Side-chain swaps in a nanobody directed at an HPt domain-containing protein

The target was an HPt domain-containing protein from unclassified Gemmatimonadota.

Target sequence, possibly one domain of the protein: MVSDDRLEALMRELRAQYLGDADARVAELWSDMARVEAGEREALDELRRRFHKLAGSGGSYGLDDVTTYSREGERAAKRLLDAGAPPDDAAFAELTTHVRHVADAFAAAKNADPGRLTEG

Starting nanobody, numbered sequentially rather than by an antibody scheme: QVQLVQSGGGLVQAGGSLRLSCAASVRSSPLIFLGWYRQAPGKQRELVADIFKLGTTIYADSGKGRFTISRDNAKNTVYLQMNRLKPEDTAVYYCHAIVIGGTYTEAWGQGTQVTVSS

Structure prediction before any mutation:
Amino acid sequence: MVSDDRLEALMRELRAQYLGDADARVAELWSDMARVEAGEREALDELRRRFHKLAGSGGSYGLDDVTTYSREGERAAKRLLDAGAPPDDAAFAELTTHVRHVADAFAAAKNADPGRLTEG
Amino acid sequence: QVQLVQSGGGLVQAGGSLRLSCAASVRSSPLIFLGWYRQAPGKQRELVADIFKLGTTIYADSGKGRFTISRDNAKNTVYLQMNRLKPEDTAVYYCHAIVIGGTYTEAWGQGTQVTVSS
Repeated sequence: MVSDDRLEALMRELRAQYLGDADARVAELWSDMARVEAGEREALDELRRRFHKLAGSGGSYGLDDVTTYSREGERAAKRLLDAGAPPDDAAFAELTTHVRHVADAFAAAKNADPGRLTEG
Repeated sequence: QVQLVQSGGGLVQAGGSLRLSCAASVRSSPLIFLGWYRQAPGKQRELVADIFKLGTTIYADSGKGRFTISRDNAKNTVYLQMNRLKPEDTAVYYCHAIVIGGTYTEAWGQGTQVTVSS
């Protein structure tokens, strides 16, 4: 059985790794958006899957905003997939807003997280 | 590395127009997303307009119908035409770029002051 102090240290390290990967996760979202603009068939479902994964994981690391905005992005992408047509400009703007909000939530967490600093 | 060099801006009377330009230094790869943000004193930086590689545009409500974003991919340059300017448009305007080329890069221009007098 893991002690409370060891659990806290593990959670801090896992959160730091999650935040350390944030730029890659955001890059994937933006790359999918560019592919959605280009009309690539699989891009919208890939975007939905990436949002789904982020929505499912953000809260586990204390990043509730990542979960919230990713869930919004997932719902928007799913709605567009169910409609079976390429997104119009308004739908594209909605998806872009969700990606921006996820990116901003990661940036805010990285700036506020003491785990970014070497502890004495 | 992506560098963004802004031009344009300045002082204009309410109802006037300004055109902002931003040239990006990138290798031959086109920019994925280009946009304009603005920040008034004491306020958070806010989106004004985005334009994507193939020309899809997004406008914030504050400038919708008055502002037009465009891009020249051959010159890697984005423009913001601002018409019917209001005093509340007074802010520092920042060019913003997202580039995906092996890694994710966000770049910001140096900022240009736009001042709209009543």

All structures were computer models, and their effects on binding were predicted rather than measured.

1. The nanobody swaps Ile32Gly and Phe52Asp were predicted to destabilize the complex severely. Ile32 in CDR1 had rested on target Ala34, and Phe52 in CDR2 against target Trp30, Glu37, Phe92 and Thr96. The candidate could not be placed reliably, plausibly because it shed nonpolar surface and brought a negative charge near Glu37.

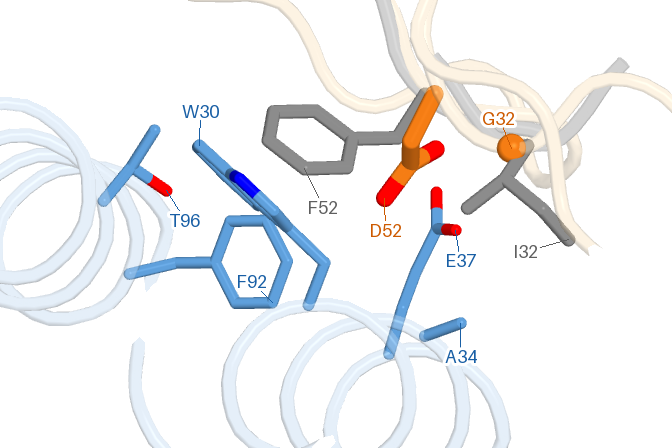
Phe52Asp and Ile32Gly laid onto the earlier pose near target Trp30, Ala34 and Glu37, with old side chains gray, new ones orange and target residues blue. Throughout, dashed lines are the polar contacts of just the one model drawn; some don't hold up in repeat predictions, and the text doesn't count them.

2. Phe52Tyr with Gly55Ile scored far below the starting design. Tyrosine added a hydroxyl to a well-surrounded ring, while isoleucine added bulk where the glycine backbone had hydrogen-bonded to target Glu37. Either might have disturbed CDR2, but no dependable binding mode emerged.

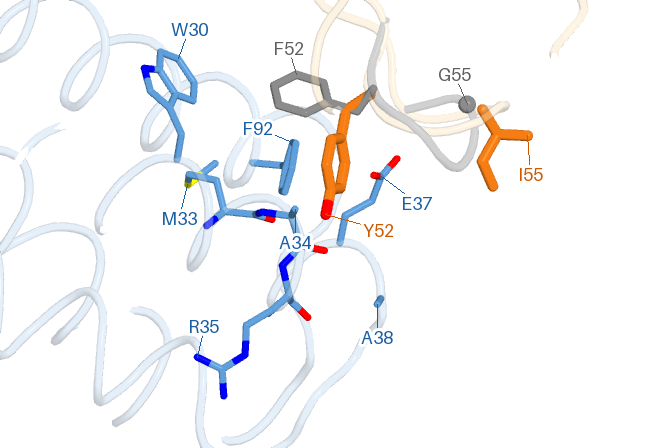
Phe52Tyr and Gly55Ile overlaid on the earlier pose near target Trp30, Glu37 and Phe92.

3. Asp50Asn, Gly55Asp and Tyr104Phe were together predicted to be neutral and were not kept. Asp55 preserved the backbone bond to target Glu37, and Phe104 in CDR3 covered target Asp23, Val26, Ala27 and Trp30 as tyrosine had. Position 50 lost its faint contact with target Thr96, and framework Tyr37 its hydrogen bond to target Arg100, at no evident net cost.

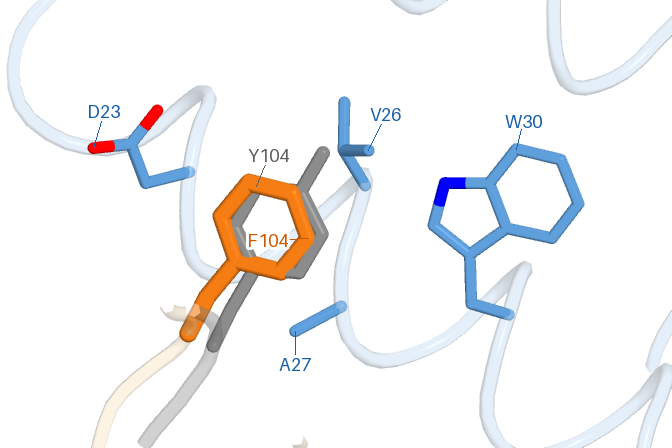
Tyr104Phe beside target Asp23, Val26, Ala27 and Trp30.

4. The candidate carrying Ile32Gln, Phe33Trp and Phe52Tyr ranked lower than the start. The original side chains had formed a nonpolar cluster around target Trp30 and Ala34. Larger or more polar replacements may have fitted poorly there, although the resulting pose was too uncertain to interpret.

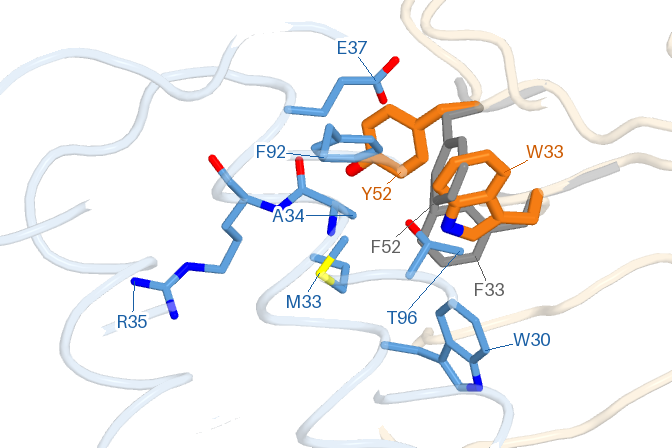
Phe52Tyr and Phe33Trp superimposed on the earlier pose near target Trp30, Ala34 and Phe92.

5. Gly55Trp alone gave a predicted loss. The backbone hydrogen bond to target Glu37 disappeared, and tryptophan only grazed that residue. Because aspartate had preserved the bond, the likelier problem was the bulky ring rather than a strict need for glycine.

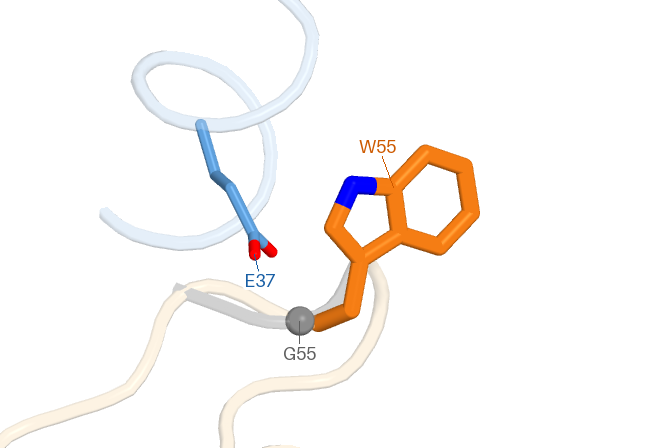
Gly55Trp beside target Glu37.

6. Ser28Gly, Lys53Gly and Ile100Val were predicted to stabilize the complex, and this candidate became the running best. In CDR3, Val100 settled against target Ala27, whereas isoleucine had only brushed Ala27 and Trp30. Gly53 retained the backbone bond to target Glu37, and position 28 remained without lasting contact. A closer fit of the shorter valine was one possible reason, but no swap was isolated.

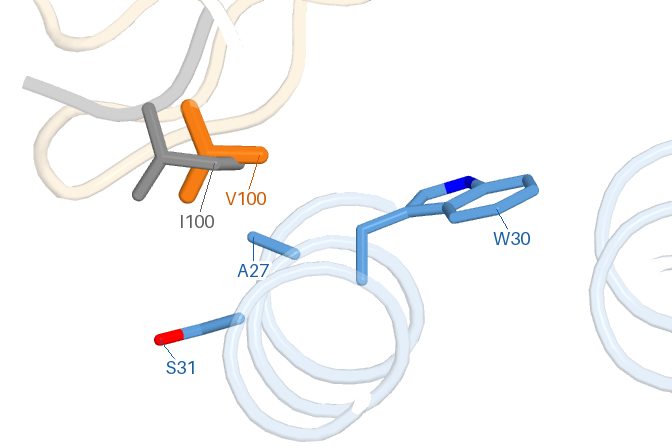
Ile100Val near target Ala27, Trp30 and Ser31.

7. Asp50Arg, Gly53Leu and Tyr104Pro ranked far lower than the running best. In that design, Asp50 formed a salt bridge with target Arg100, Gly53 bonded to target Glu37, and Tyr104 lay along the helix bearing target Trp30. No reliable pose remained; repulsion between arginines and backbone strain from proline were both possible causes.

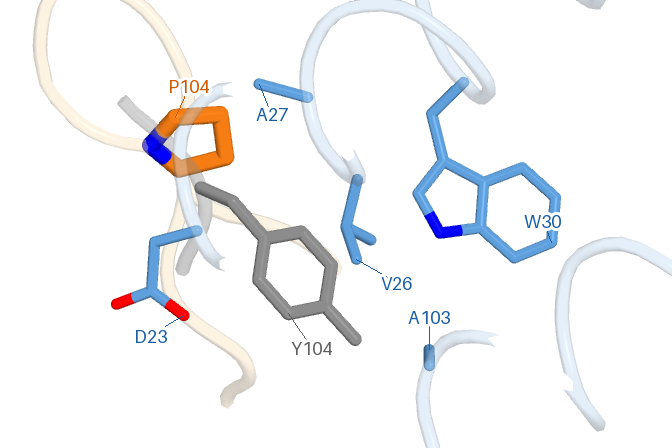
Tyr104Pro laid onto the earlier pose near target Asp23, Val26, Ala27 and Trp30.

8. Ile32Tyr with Ile58Leu was predicted to be deleterious. Tyr32 still met target Ala34 and added a hydrogen bond to target Glu37, while Leu58 in CDR2 kept the contacts with target Ala93 and Thr96. These contacts did not explain the loss.

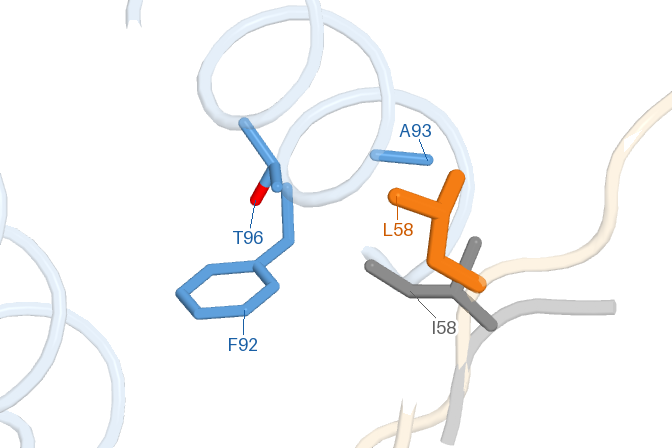
Ile58Leu beside target Phe92, Ala93 and Thr96.

9. Gly53His, Leu54Tyr and Ile98Glu produced a large predicted loss. Tyr54 extended its reach to target Ala34, and Glu98 in CDR3 added a hydrogen bond to target Trp30 and a salt bridge with target Arg100. However, His53 lost the backbone bond to target Glu37, and nanobody Phe52 no longer lay against that residue. Loosening this grip, or partly burying a charge beside Trp30, may have outweighed the additions.

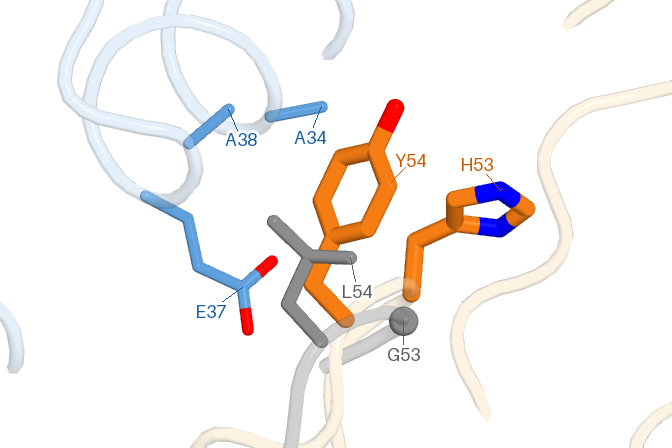
Leu54Tyr and Gly53His near target Ala34, Glu37 and Ala38.

10. Tyr104Ser scored about level with the running best and was not adopted. The ring's packing against target Asp23, Val26, Ala27 and Trp30 shrank to a glancing contact with Asp23. Nanobody Val100 shifted from target Ala27 to Ser31, and Phe52 lost contact with target Glu37. The tyrosine apparently mattered less than its broad footprint suggested.

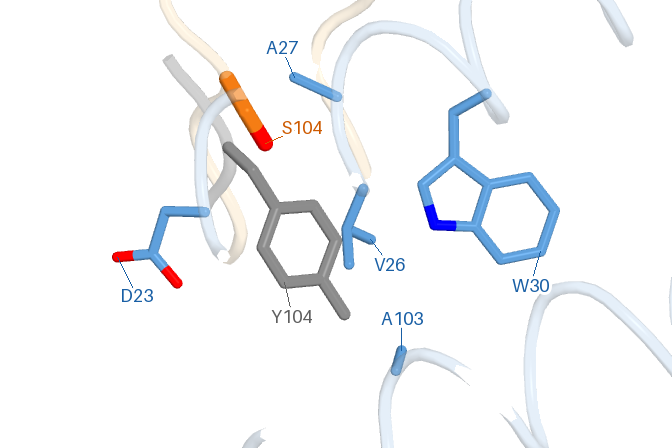
Tyr104Ser near target Asp23, Val26, Ala27 and Trp30.

11. Ile32Thr, Gly53Asp and Val100Trp were predicted to be strongly deleterious. Thr32 scarcely reached target Ala34, and Trp100 left target Ala27 for Trp30, Ser31 and Ala34. Asp53 kept its backbone bond to target Glu37 but placed a like charge nearby. Repulsion or altered packing could have been responsible.

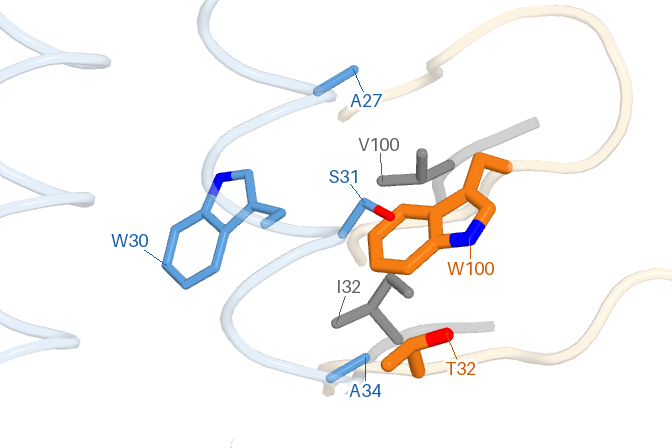
Val100Trp and Ile32Thr beside target Ala27, Trp30, Ser31 and Ala34.

12. With Asp50Glu and Leu54Asn, the candidate ranked far lower and had no trustworthy pose. Glutamate kept the charge that had paired with target Arg100, but its extra length may have spoiled the geometry. Asparagine removed the nonpolar side chain that had covered target Glu37 and Ala38.

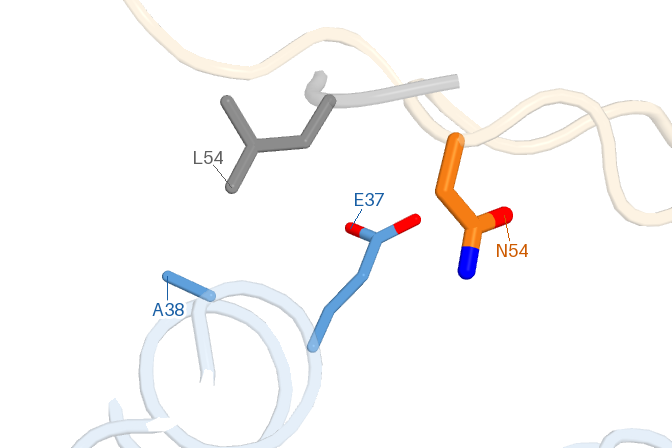
Leu54Asn beside target Glu37 and Ala38.

13. Thr56Arg alone was predicted to be beneficial and was carried forward. This CDR2 position gave up threonine's side-chain hydrogen bond to target Glu37 but kept the backbone bond and its packing against target Glu37 and Phe92. Arginine also reached an acidic target loop, bonding to the backbone of Asp88 and forming a salt bridge with Asp89. Its length and positive charge probably accounted for the gain.

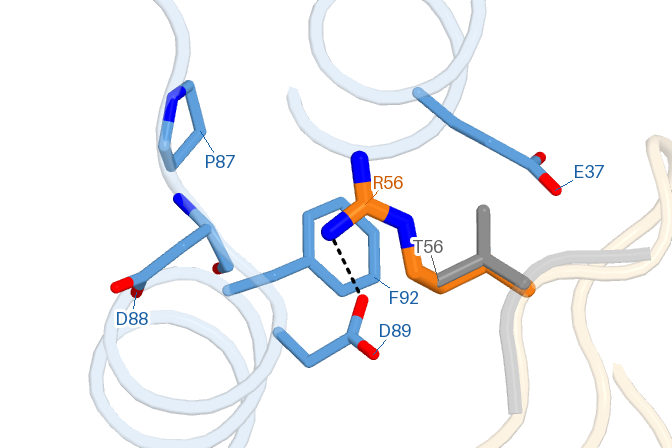
Thr56Arg among target Glu37, Asp88, Asp89 and Phe92.

14. Asp50Tyr, Phe52Val and Thr103Phe scored far below the new running best. The swaps removed the acidic partner of target Arg100 and the ring seated among target Trp30, Met33, Glu37, Phe92 and Thr96. Thr103 had only skimmed target Asp23 and Ala27, so the first two swaps seemed likelier causes, though the candidate's placement was unresolved.

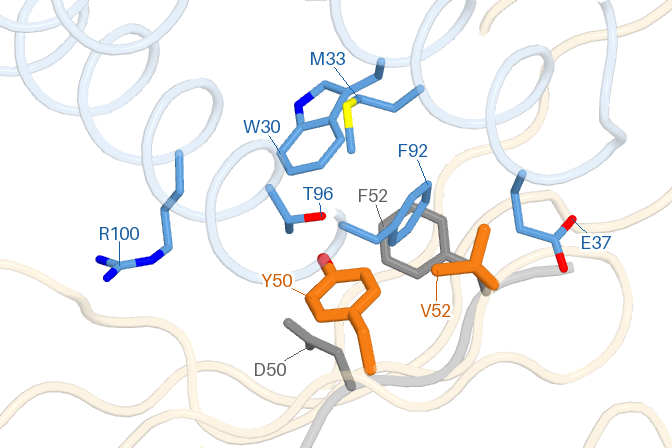
Phe52Val and Asp50Tyr near target Trp30, Phe92, Thr96 and Arg100.

15. Phe33Leu, Thr103Ile and Thr105Lys yielded a predicted gain and entered the running best. Leu33 stayed on target Trp30 but released Ala34. Nanobody Ile32 gained packing against both, while its neighbour Leu31 withdrew from target Ser31 and Ala34. Neither Ile103 nor Lys105 engaged the target consistently, which suggested, without proving, that repacking of CDR1 mattered.

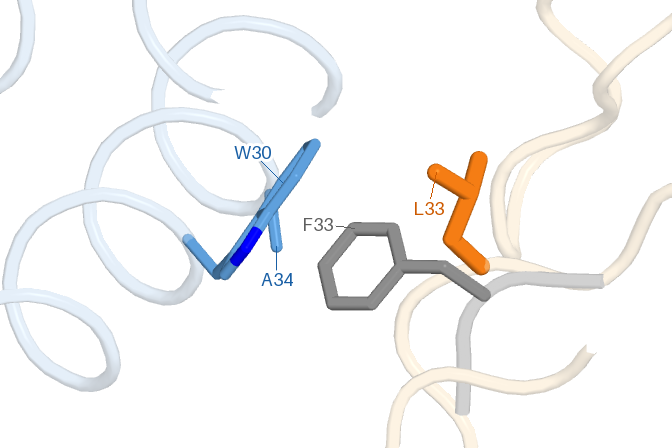
Phe33Leu beside target Trp30 and Ala34.

16. Ile32Phe and Leu54Asp were predicted to destabilize the complex greatly. Ile32 had fitted against target Trp30 and Ala34, where a ring may have been too large. Leu54 had leaned on target Glu37 and Ala38, where aspartate risked repulsion. The models gave no convincing arrangement in which to check either idea.

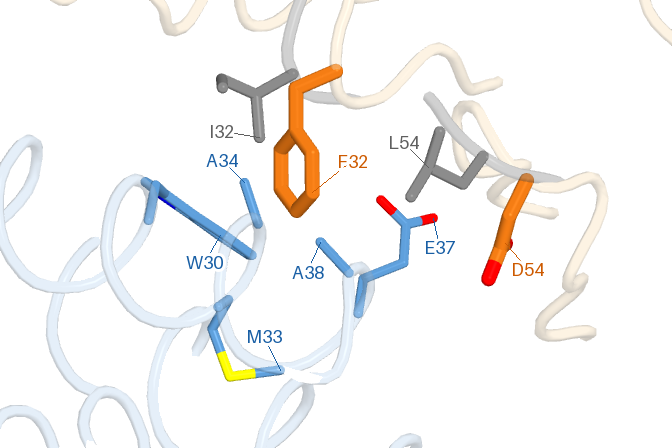
Ile32Phe and Leu54Asp near target Trp30, Ala34, Glu37 and Ala38.

17. Combining Ile32Arg, Phe52Ser and Ile98Pro brought a large predicted loss. All three original side chains had pressed against target Trp30. Dismantling this nonpolar cover, perhaps with backbone distortion from proline, could explain why the candidate found no well-defined position.

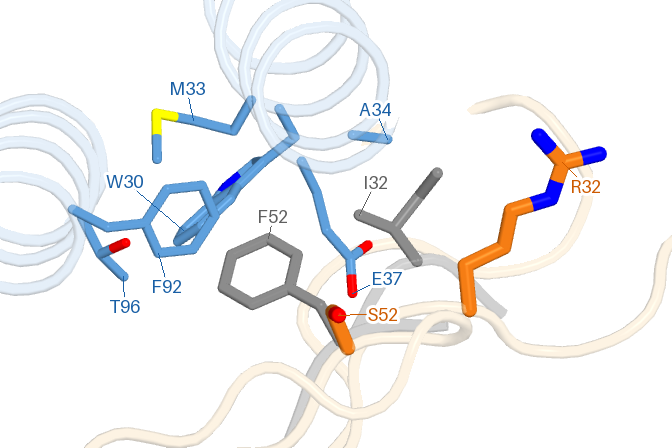
Phe52Ser and Ile32Arg overlaid on the earlier pose near target Trp30, Ala34 and Phe92.

18. Ser29Phe with Pro30Thr scored above the running best, and both swaps were kept. Neither CDR1 position held a persistent target contact before or after. Elsewhere in the nanobody, Ile103 gained packing against target Asp23, Tyr104 formed a backbone-to-backbone hydrogen bond with it, and Ile32 lost contact with target Ala34. The effect was presumably indirect, perhaps through loop shape.

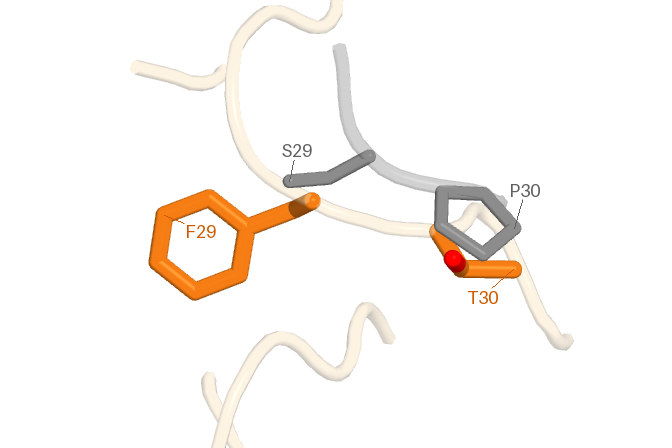
Ser29Phe and Pro30Thr, with no target residue near enough to be drawn.

Candidate 18 was the best overall, ranking far higher than the start with a confidently predicted interface. It carried Ser28Gly, Ser29Phe, Pro30Thr, Phe33Leu, Lys53Gly, Thr56Arg, Ile100Val, Thr103Ile and Thr105Lys.

Final sequence: QVQLVQSGGGLVQAGGSLRLSCAASVRGFTLILLGWYRQAPGKQRELVADIFGLGRTIYADSGKGRFTISRDNAKNTVYLQMNRLKPEDTAVYYCHAIVVGGIYKEAWGQGTQVTVSS

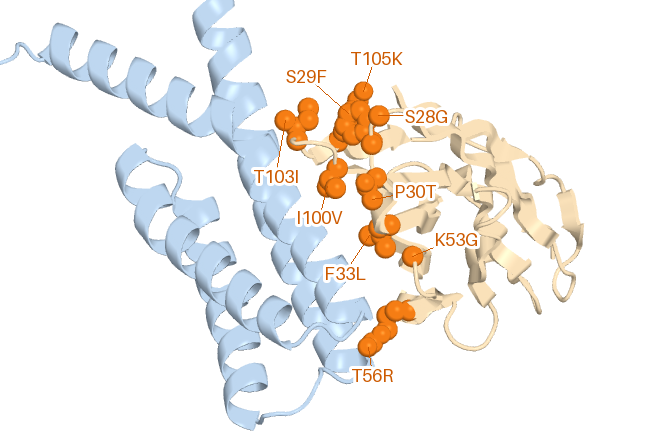
The whole final complex, with the target pale blue, the nanobody pale orange and side chains differing from the start as orange spheres.

The predictions favored a binder that covered target Trp30 with nonpolar side chains and held target Glu37 with the backbone of CDR2 residues 53 to 56. The cover came from Phe52 and the medium-sized aliphatic residues Ile32, Leu33 and Ile98. Every candidate that replaced Ile32, Phe52 or Leu54 ranked lower, although always alongside other swaps. In CDR2, the preferred pattern was glycine at 53, leucine at 54, little bulk at 55 and isoleucine at 58.

Around this core, the predictions favored complementary charge, most clearly Arg56 reaching target Asp89. Nanobody Asp50 suited target Arg100, though asparagine was tolerated before that salt bridge appeared. A compact valine served at 100, while position 104 did not require a ring. Best avoided were tryptophan at 55 and, on the weaker evidence of combined swaps, acidic residues at 53, 54 or 98 and new polar contacts made at the expense of the backbone bonds to target Glu37.